Designing an antibody against an Erythrobacter DUF1244 domain-containing protein

The target is a DUF1244 domain-containing protein from Erythrobacter, or possibly one domain of it: MDTNTDPLDQLPDAVAATAFRRLVRHLRHRHDAQNIDLMGLAGFCRNCLADWIVDGGFDGDKATAREVIHGMPQDEWKATRQTPATPEQLARMEASLARNAKE

The starting antibody Fv, with heavy and light chains each numbered sequentially, is: VH: EVQLVESGGGLVQPGGSLRLSCAASGFTKDMFSDHWVRQAPGKGLEWVASIFDKLDVASYADSVKGRFTISADTSKNTAYLQMNSLRAEDTAVYYCARVDLLVDRSLRYFLYWGQGTLVTVSS VL: DIQMTQSPSSLSASVGDRVTITCRASQSIDDLLAWYQQKPGKAPKLLIYSASNLQSGVPSRFSGSRSGTDFTLTISSLQPEDFATYYCQQSFTLPWTFGQGTKVEIK

Structure prediction before any mutation:
Amino acid sequence: MDTNTDPLDQLPDAVAATAFRRLVRHLRHRHDAQNIDLMGLAGFCRNCLADWIVDGGFDGDKATAREVIHGMPQDEWKATRQTPATPEQLARMEASLARNAKE
Amino acid sequence: EVQLVESGGGLVQPGGSLRLSCAASGFTKDMFSDHWVRQAPGKGLEWVASIFDKLDVASYADSVKGRFTISADTSKNTAYLQMNSLRAEDTAVYYCARVDLLVDRSLRYFLYWGQGTLVTVSS
Amino acid sequence: DIQMTQSPSSLSASVGDRVTITCRASQSIDDLLAWYQQKPGKAPKLLIYSASNLQSGVPSRFSGSRSGTDFTLTISSLQPEDFATYYCQQSFTLPWTFGQGTKVEIK
Repeated sequence: MDTNTDPLDQLPDAVAATAFRRLVRHLRHRHDAQNIDLMGLAGFCRNCLADWIVDGGFDGDKATAREVIHGMPQDEWKATRQTPATPEQLARMEASLARNAKE
Repeated sequence: EVQLVESGGGLVQPGGSLRLSCAASGFTKDMFSDHWVRQAPGKGLEWVASIFDKLDVASYADSVKGRFTISADTSKNTAYLQMNSLRAEDTAVYYCARVDLLVDRSLRYFLYWGQGTLVTVSS
Repeated sequence: DIQMTQSPSSLSASVGDRVTITCRASQSIDDLLAWYQQKPGKAPKLLIYSASNLQSGVPSRFSGSRSGTDFTLTISSLQPEDFATYYCQQSFTLPWTFGQGTKVEIK
């Protein structure tokens, strides 16, 4: 029954979609920021965005959604952009996920 | 009840292949990692591979790198270990293990284990 | 790779005894160490995480401690169900490595 007073919820869909696409393309460009780094910093990564479009009704499977977000097939991203996780990255991700769990 | 069930073990000749499955049930979150740990007969535990599916990150022990591939299918809630170019020293009981990243507050210790599937590599 | 040197490799004890098992890491691993119990034909069971935290459902006679790179699992009063093999595992860096195990046998 709450009124929709959050300014974010008042954005027209076209405006929100434009911003989302810009975000995704920026994340593709910044492939130096690994998914584990994003997770460690902010509690989500590119694969989370893929899951969120599926939650929003994307008509396709998980692999196709990941391809939409990454701009290439998942195997290609892993082979050309992704680096092995370091102990520091794992520790930061663990601490970050604990903050997500409080929600 | 959370449950992990391994399958796909068996007898195979050196140089052969097997695919192990780890079917998970009872989990309500999608923030988890899956792991394979093996134990040769009469020996200790050896970590083999891990996958953090949400991150699409996989890691391998040096002893299996290039021969084994870990993967996950979240639609089936199942992890897999594709084992190629098998050697006698790969003979072991293979356990899958899962870390629930939101509940366990650690990426790194194994709270949930299957009962294991035996892989025998012999001529 | 981080080596985990576990001692003793086996021990014999009686019900009621205090049992101490040690693990030494080849380098600093902070408190990122777990202890597992394994009975024959069964999967390992997590006892202690982060060096000293008792996992839910594990009896309070189990405890863990750390001094630098030395870690200790203590069973304050051994019970019949505690006869098993115990493993430590470092979780600081890949590859995650286990100690070689300590078999606790009835005397």

All structures and binding effects here come from computation, and none has been measured.

Problem: What do heavy K54→R, L102→H and R108→N do to the starting design?

Solution: They make a poorer predicted binder. Originally, heavy K54 and R108 form salt bridges with target D51 and E94, respectively. The mutant cannot be placed reliably, so its contacts are unknown, but asparagine lacks the charge to keep the E94 bridge.

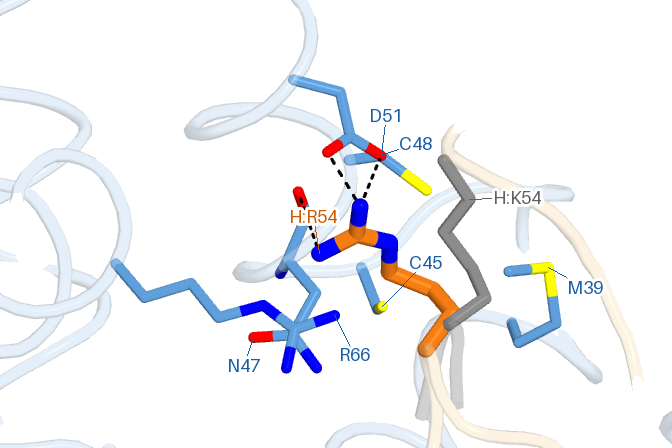
Heavy K54→R near target N47, C48 and D51, with the old side chain gray, the new one orange and target residues blue. The close-ups each come from a single predicted structure, whose polar contacts are dashed; the text goes by what most predictions agree on, which may be fewer bonds.

Problem: How does the starting design respond to heavy D53→N, D56→H and R105→L with light L94→I?

Solution: This mutant is a far poorer predicted binder. Heavy D53 and D56, in CDR-H2, normally pair with target R66 and K78. No dependable pose emerges, though removing both acids from this positive patch is a plausible cause.

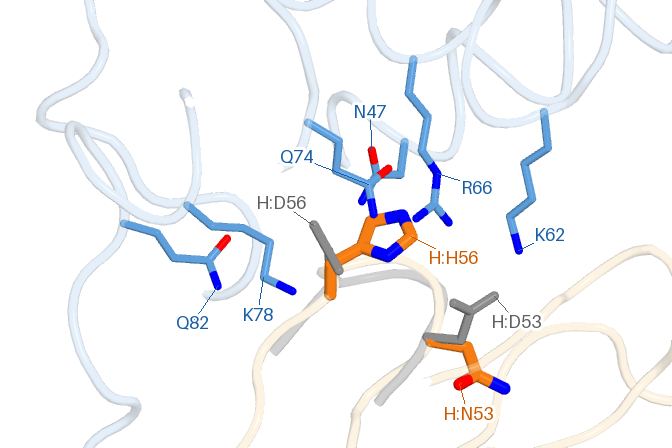
Heavy D56→H and D53→N, laid onto the earlier pose, near target K62, R66 and K78.

Problem: What comes of heavy V57→S alone?

Solution: A better predicted binder results and becomes the running best. Valine grazes target Q82 and A85, and serine only Q82. Elsewhere, heavy K54 now rests against target M39 and heavy L102 against target L97, while heavy L55 leaves target C45. The benefit may be indirect, since serine's own contacts do not explain it.

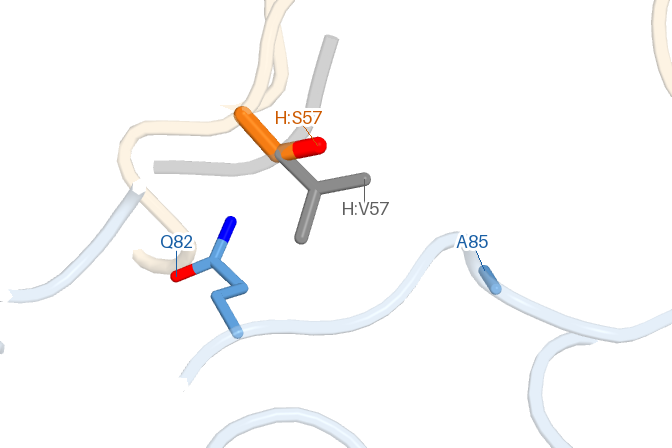
Heavy V57→S beside target Q82 and A85.

Problem: How does heavy R105→W, in CDR-H3, compare with the running best?

Solution: It is a much poorer predicted binder. The arginine only brushes target E94, yet the mutant has no trustworthy pose. A rigid, bulky ring may fit badly where a flexible, charged chain sat, but the contacts leave the cause open.

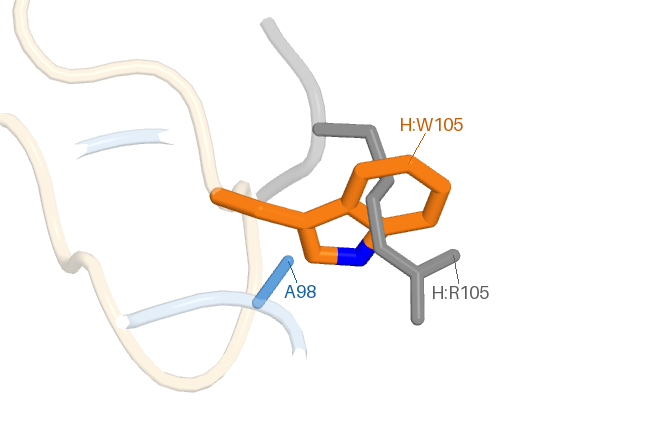
Heavy R105→W, laid onto the earlier pose, near target A98.

Problem: What follows from heavy M31→V, D53→N and L111→A with light F92→Y?

Solution: The outcome is a far poorer predicted binder. In the running best, heavy M31 lies against target M39 and L97, and heavy D53 bridges to target K62 and R66. The mutant's placement is uncertain. Shortening a hydrophobic contact and neutralizing the acid could each contribute.

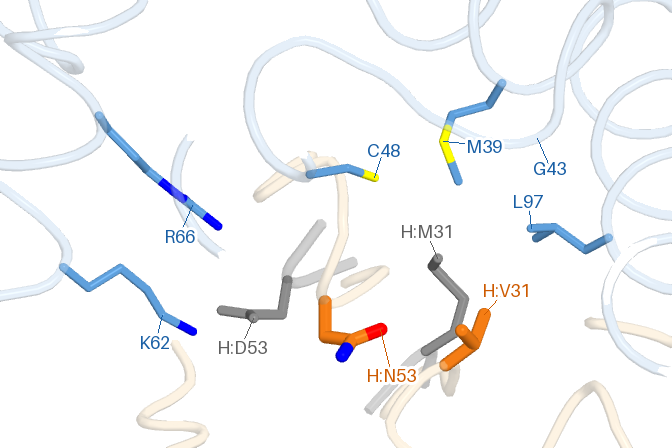
Heavy M31→V and D53→N among target M39, L97, K62 and R66.

Problem: How do heavy D53→E, S57→L and A58→E fare with light L94→Y?

Solution: Together they give a far better predicted binder, the new running best. Heavy E53 keeps the salt bridges to target K62 and R66. Heavy L57 settles against target A85, and heavy E58 bridges to target K78, where alanine made no lasting contact. Light Y94 has no stable partner. Extra charge pairing and hydrophobic contact probably help, although no replacement can be credited separately.

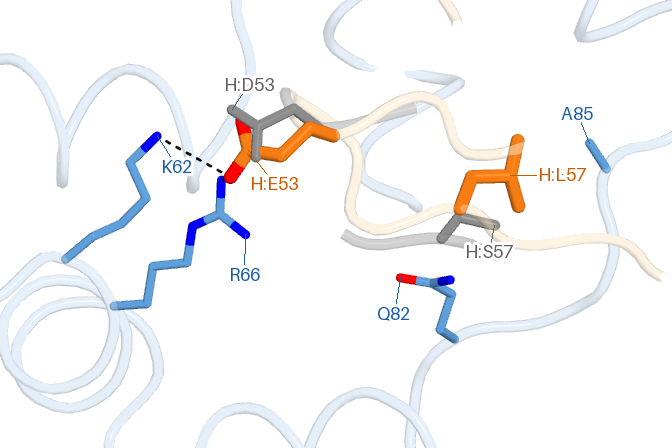
Heavy D53→E and S57→L with target K62, R66, Q82 and A85.

Problem: What is the effect of heavy R105→P with light F92→Y and T93→D?

Solution: The mutant is a poorer predicted binder. Both new light residues lie against target P87, but heavy P105 gives up the arginine's contact with target A98. That loss, or proline's constraint on the loop, may outweigh moving a positive charge away from target K102.

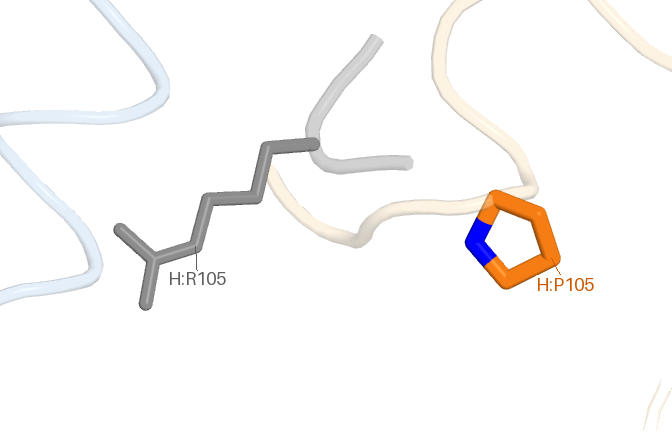
Heavy R105→P, with the old binder laid onto the new pose and no target residue close enough to draw.

Problem: Where do heavy L57→W, R105→D and R108→A lead?

Solution: They lead to a much poorer predicted binder. Heavy W57 meets target A85 as leucine does, but heavy D105 loses target A98 and heavy A108 cannot bridge to target E94. Making CDR-H3 more negative beside that glutamate probably hurts.

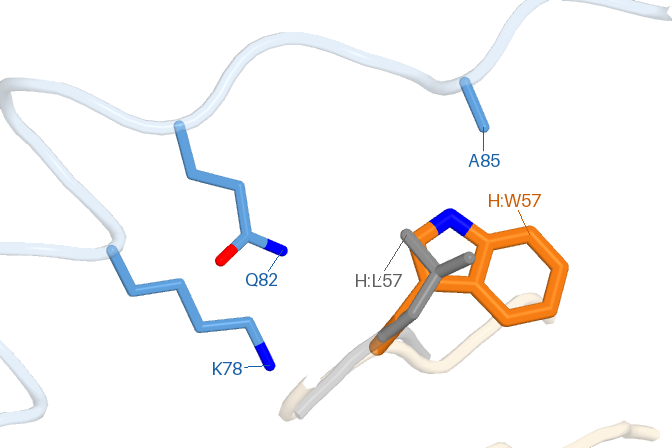
Heavy L57→W near target K78, Q82 and A85.

Problem: What happens with heavy D56→R, L57→Q, R105→M and R108→H?

Solution: A far poorer predicted binder emerges. Heavy R56 trades the salt bridge with target K78 for one with target D75, but sits near the like charge of target R66. Heavy E53 loses its bridge to target K62, and heavy H108 offers target E94 a hydrogen bond in place of a salt bridge. A new hydrogen bond from heavy Q57 to the backbone of target A85 apparently cannot compensate.

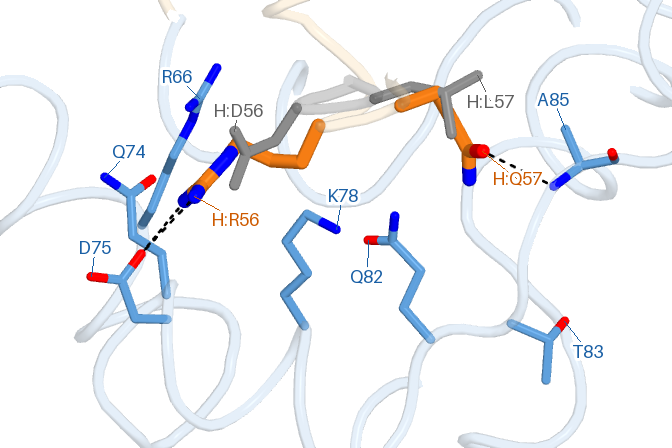
Heavy D56→R and L57→Q among target R66, D75, K78 and A85.

Problem: And heavy D56→S, L107→Y and R108→H?

Solution: This combination is a poorer predicted binder. Heavy S56 hydrogen-bonds to target N47, R66 and Q74, but the salt bridge from this position to target K78 disappears. At target E94, heavy H108 loses the salt bridge and heavy Y107 loses a backbone hydrogen bond. Neutral hydrogen bonds seem an incomplete substitute for charge pairs here.

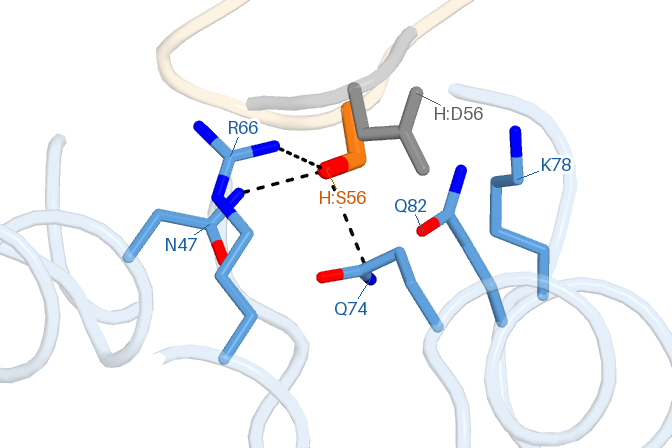
Heavy D56→S with target N47, R66, Q74 and K78.

Problem: What do heavy L101→F and V103→P do alongside light T93→D?

Solution: They yield a better predicted binder, which takes over as the running best. Heavy L101 reaches only target L97, whereas phenylalanine spreads across E94, L97 and A98 on the same helix. Heavy P103 skims target A98 and A101, and light D93 sits more fully against target P87 than threonine. Broader coverage of the helix is a likely, though unisolated, contributor.

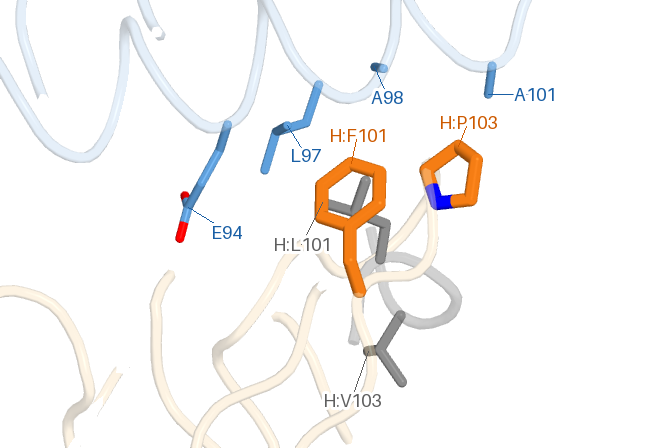
Heavy L101→F and V103→P along target E94, L97, A98 and A101.

Problem: How do heavy K54→D and F101→E fare with light D93→I and Y94→S?

Solution: The result is a far poorer predicted binder. With no credible pose, only the old contacts offer clues. Heavy K54 pairs with target D51 and heavy F101 lies against target E94, so both new acids risk repulsion. Light S94 also removes a ring that by now touches target L90.

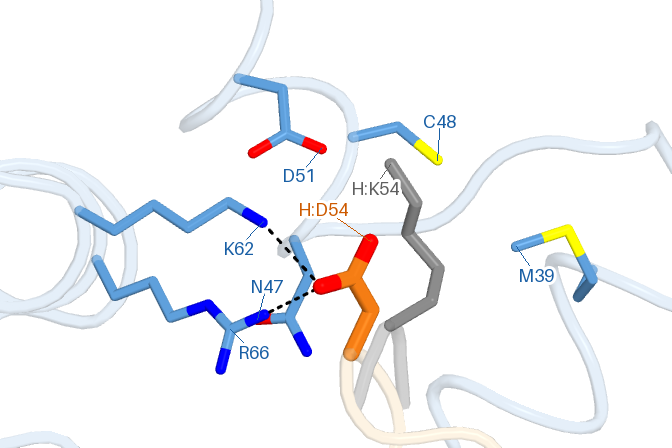
Heavy K54→D near target N47, C48 and D51.

Problem: What is the outcome of heavy E53→R and L57→V with light F92→Y?

Solution: This is a much poorer predicted binder. Heavy R53 cannot form the glutamate's salt bridges with target K62 and R66, and the shorter heavy V57 hardly reaches target A85. Light Y92 slips off target P87. Charge reversal beside basic residues is the most natural suspect.

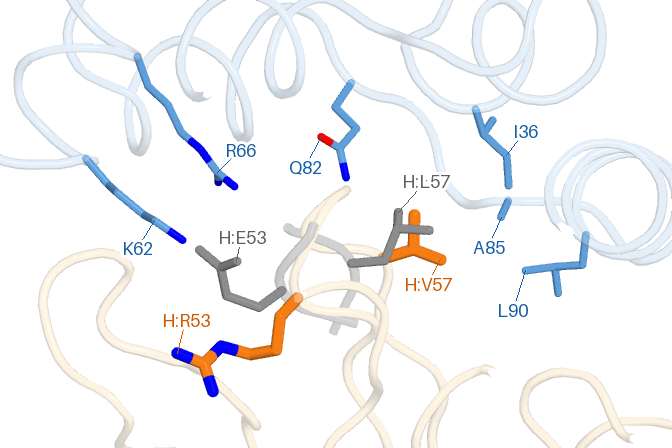
Heavy E53→R and L57→V near target K62, R66, Q82 and A85.

Problem: What about heavy L55→T and L107→H with light F92→I?

Solution: These make a far poorer predicted binder. Heavy L55 nestles among target N35, I36 and C45, while threonine meets M39 and M93 instead. Heavy H107 leans on target E94, but light I92 loses target P87 and heavy E53 ends up near the like charge of target D51. The smaller, more polar threonine may fail to hold CDR-H2 in place.

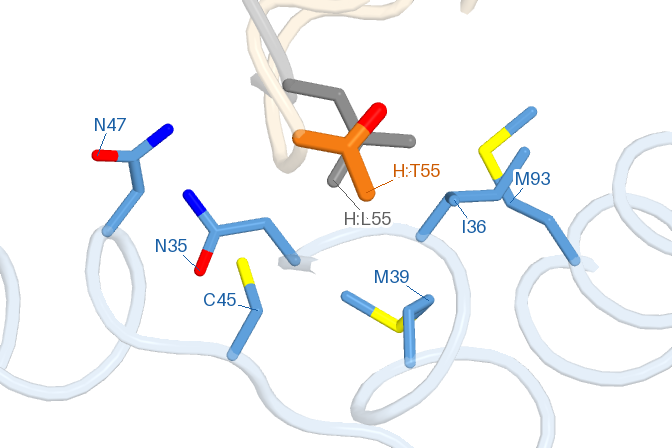
Heavy L55→T among target N35, I36, M39, C45 and M93.

Problem: How do heavy F32→Y, F52→I and S106→G combine with light F92→Y?

Solution: They form a better predicted binder and the new running best. Heavy Y32 makes no lasting contact, heavy I52 touches target M93 more lightly than phenylalanine, and heavy G106 gives up a hydrogen bond to target E94. Light Y92 keeps target P87. The gain may come from their neighbors, as heavy L55 adds a backbone hydrogen bond to target Q82, heavy L57 closes on Q82, and heavy P103 settles onto target A98.

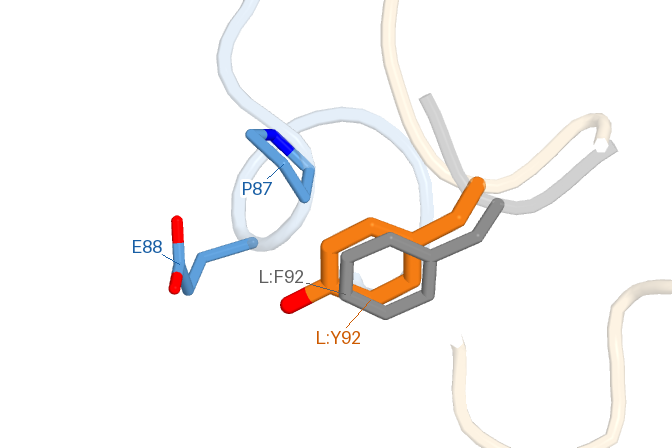
Light F92→Y beside target P87 and E88.

Problem: What results from heavy K54→Y and D56→Q with light Y94→M?

Solution: A poorer predicted binder results. Heavy Y54 and Q56 still reach target D51 and K78, respectively, but through hydrogen bonds instead of salt bridges, and light M94 loses target L90. Again, keeping a contact without its charge appears insufficient.

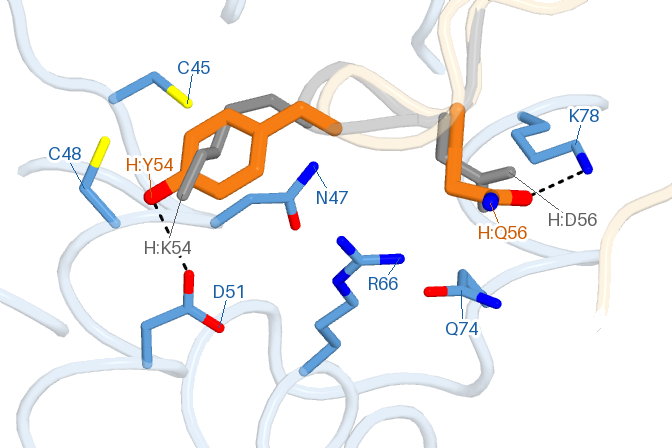
Heavy K54→Y and D56→Q with target N47, D51, Q74 and K78.

Problem: What does light Y92→F do on its own?

Solution: The mutant is about as good a predicted binder, and the running best keeps tyrosine. Either ring lies against target P87, so the hydroxyl seems dispensable. This suggests that the heavy replacements introduced with light Y92 account for that earlier gain.

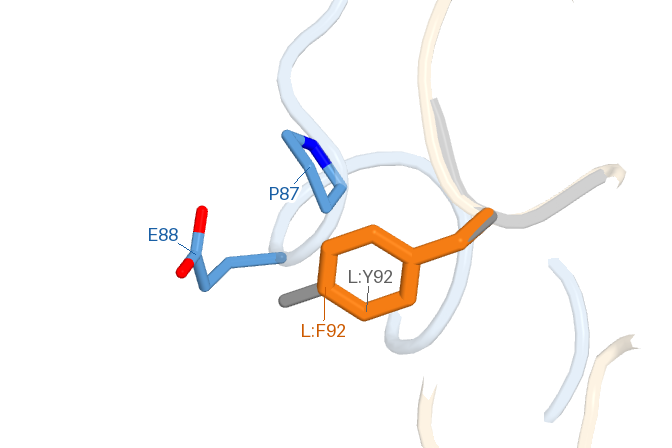
Light Y92→F beside target P87 and E88.

The overall best carries heavy F32→Y, F52→I, D53→E, V57→L, A58→E, L101→F, V103→P and S106→G, with light F92→Y, T93→D and L94→Y. It is a far better predicted binder than the start, with a confidently modelled interface. Its sequence is: VH: EVQLVESGGGLVQPGGSLRLSCAASGFTKDMYSDHWVRQAPGKGLEWVASIIEKLDLESYADSVKGRFTISADTSKNTAYLQMNSLRAEDTAVYYCARVDFLPDRGLRYFLYWGQGTLVTVSS VL: DIQMTQSPSSLSASVGDRVTITCRASQSIDDLLAWYQQKPGKAPKLLIYSASNLQSGVPSRFSGSRSGTDFTLTISSLQPEDFATYYCQQSYDYPWTFGQGTKVEIK

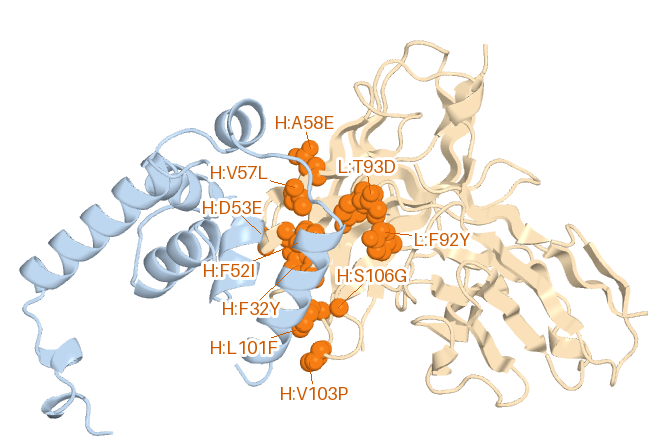
The final complex, with the target pale blue, the binder pale orange and side chains that differ from the start as orange spheres.

The predictions favor matched charges, chiefly in CDR-H2: an acid at heavy 53 for target K62 and R66, acids at heavy 56 and 58 for target K78, and lysine at heavy 54 for target D51. In CDR-H3, they favor arginine at heavy 108 for target E94.

Around these pairs, they favor hydrophobic side chains: heavy M31 against target M39 and L97, heavy L55 against target N35, I36 and M93, and heavy F101 and P103 along the helix bearing target L97 and A98. Aromatic rings at light 92 and 94 suit target P87 and L90, with phenylalanine or tyrosine serving at 92.

The predictions disfavor neutralizing or reversing the paired charges, a small polar residue at heavy 55, acids at heavy 101 or 105, and tryptophan at heavy 105. Of these warnings, only the last rests on an isolated replacement, and the others are inferred from combined mutants.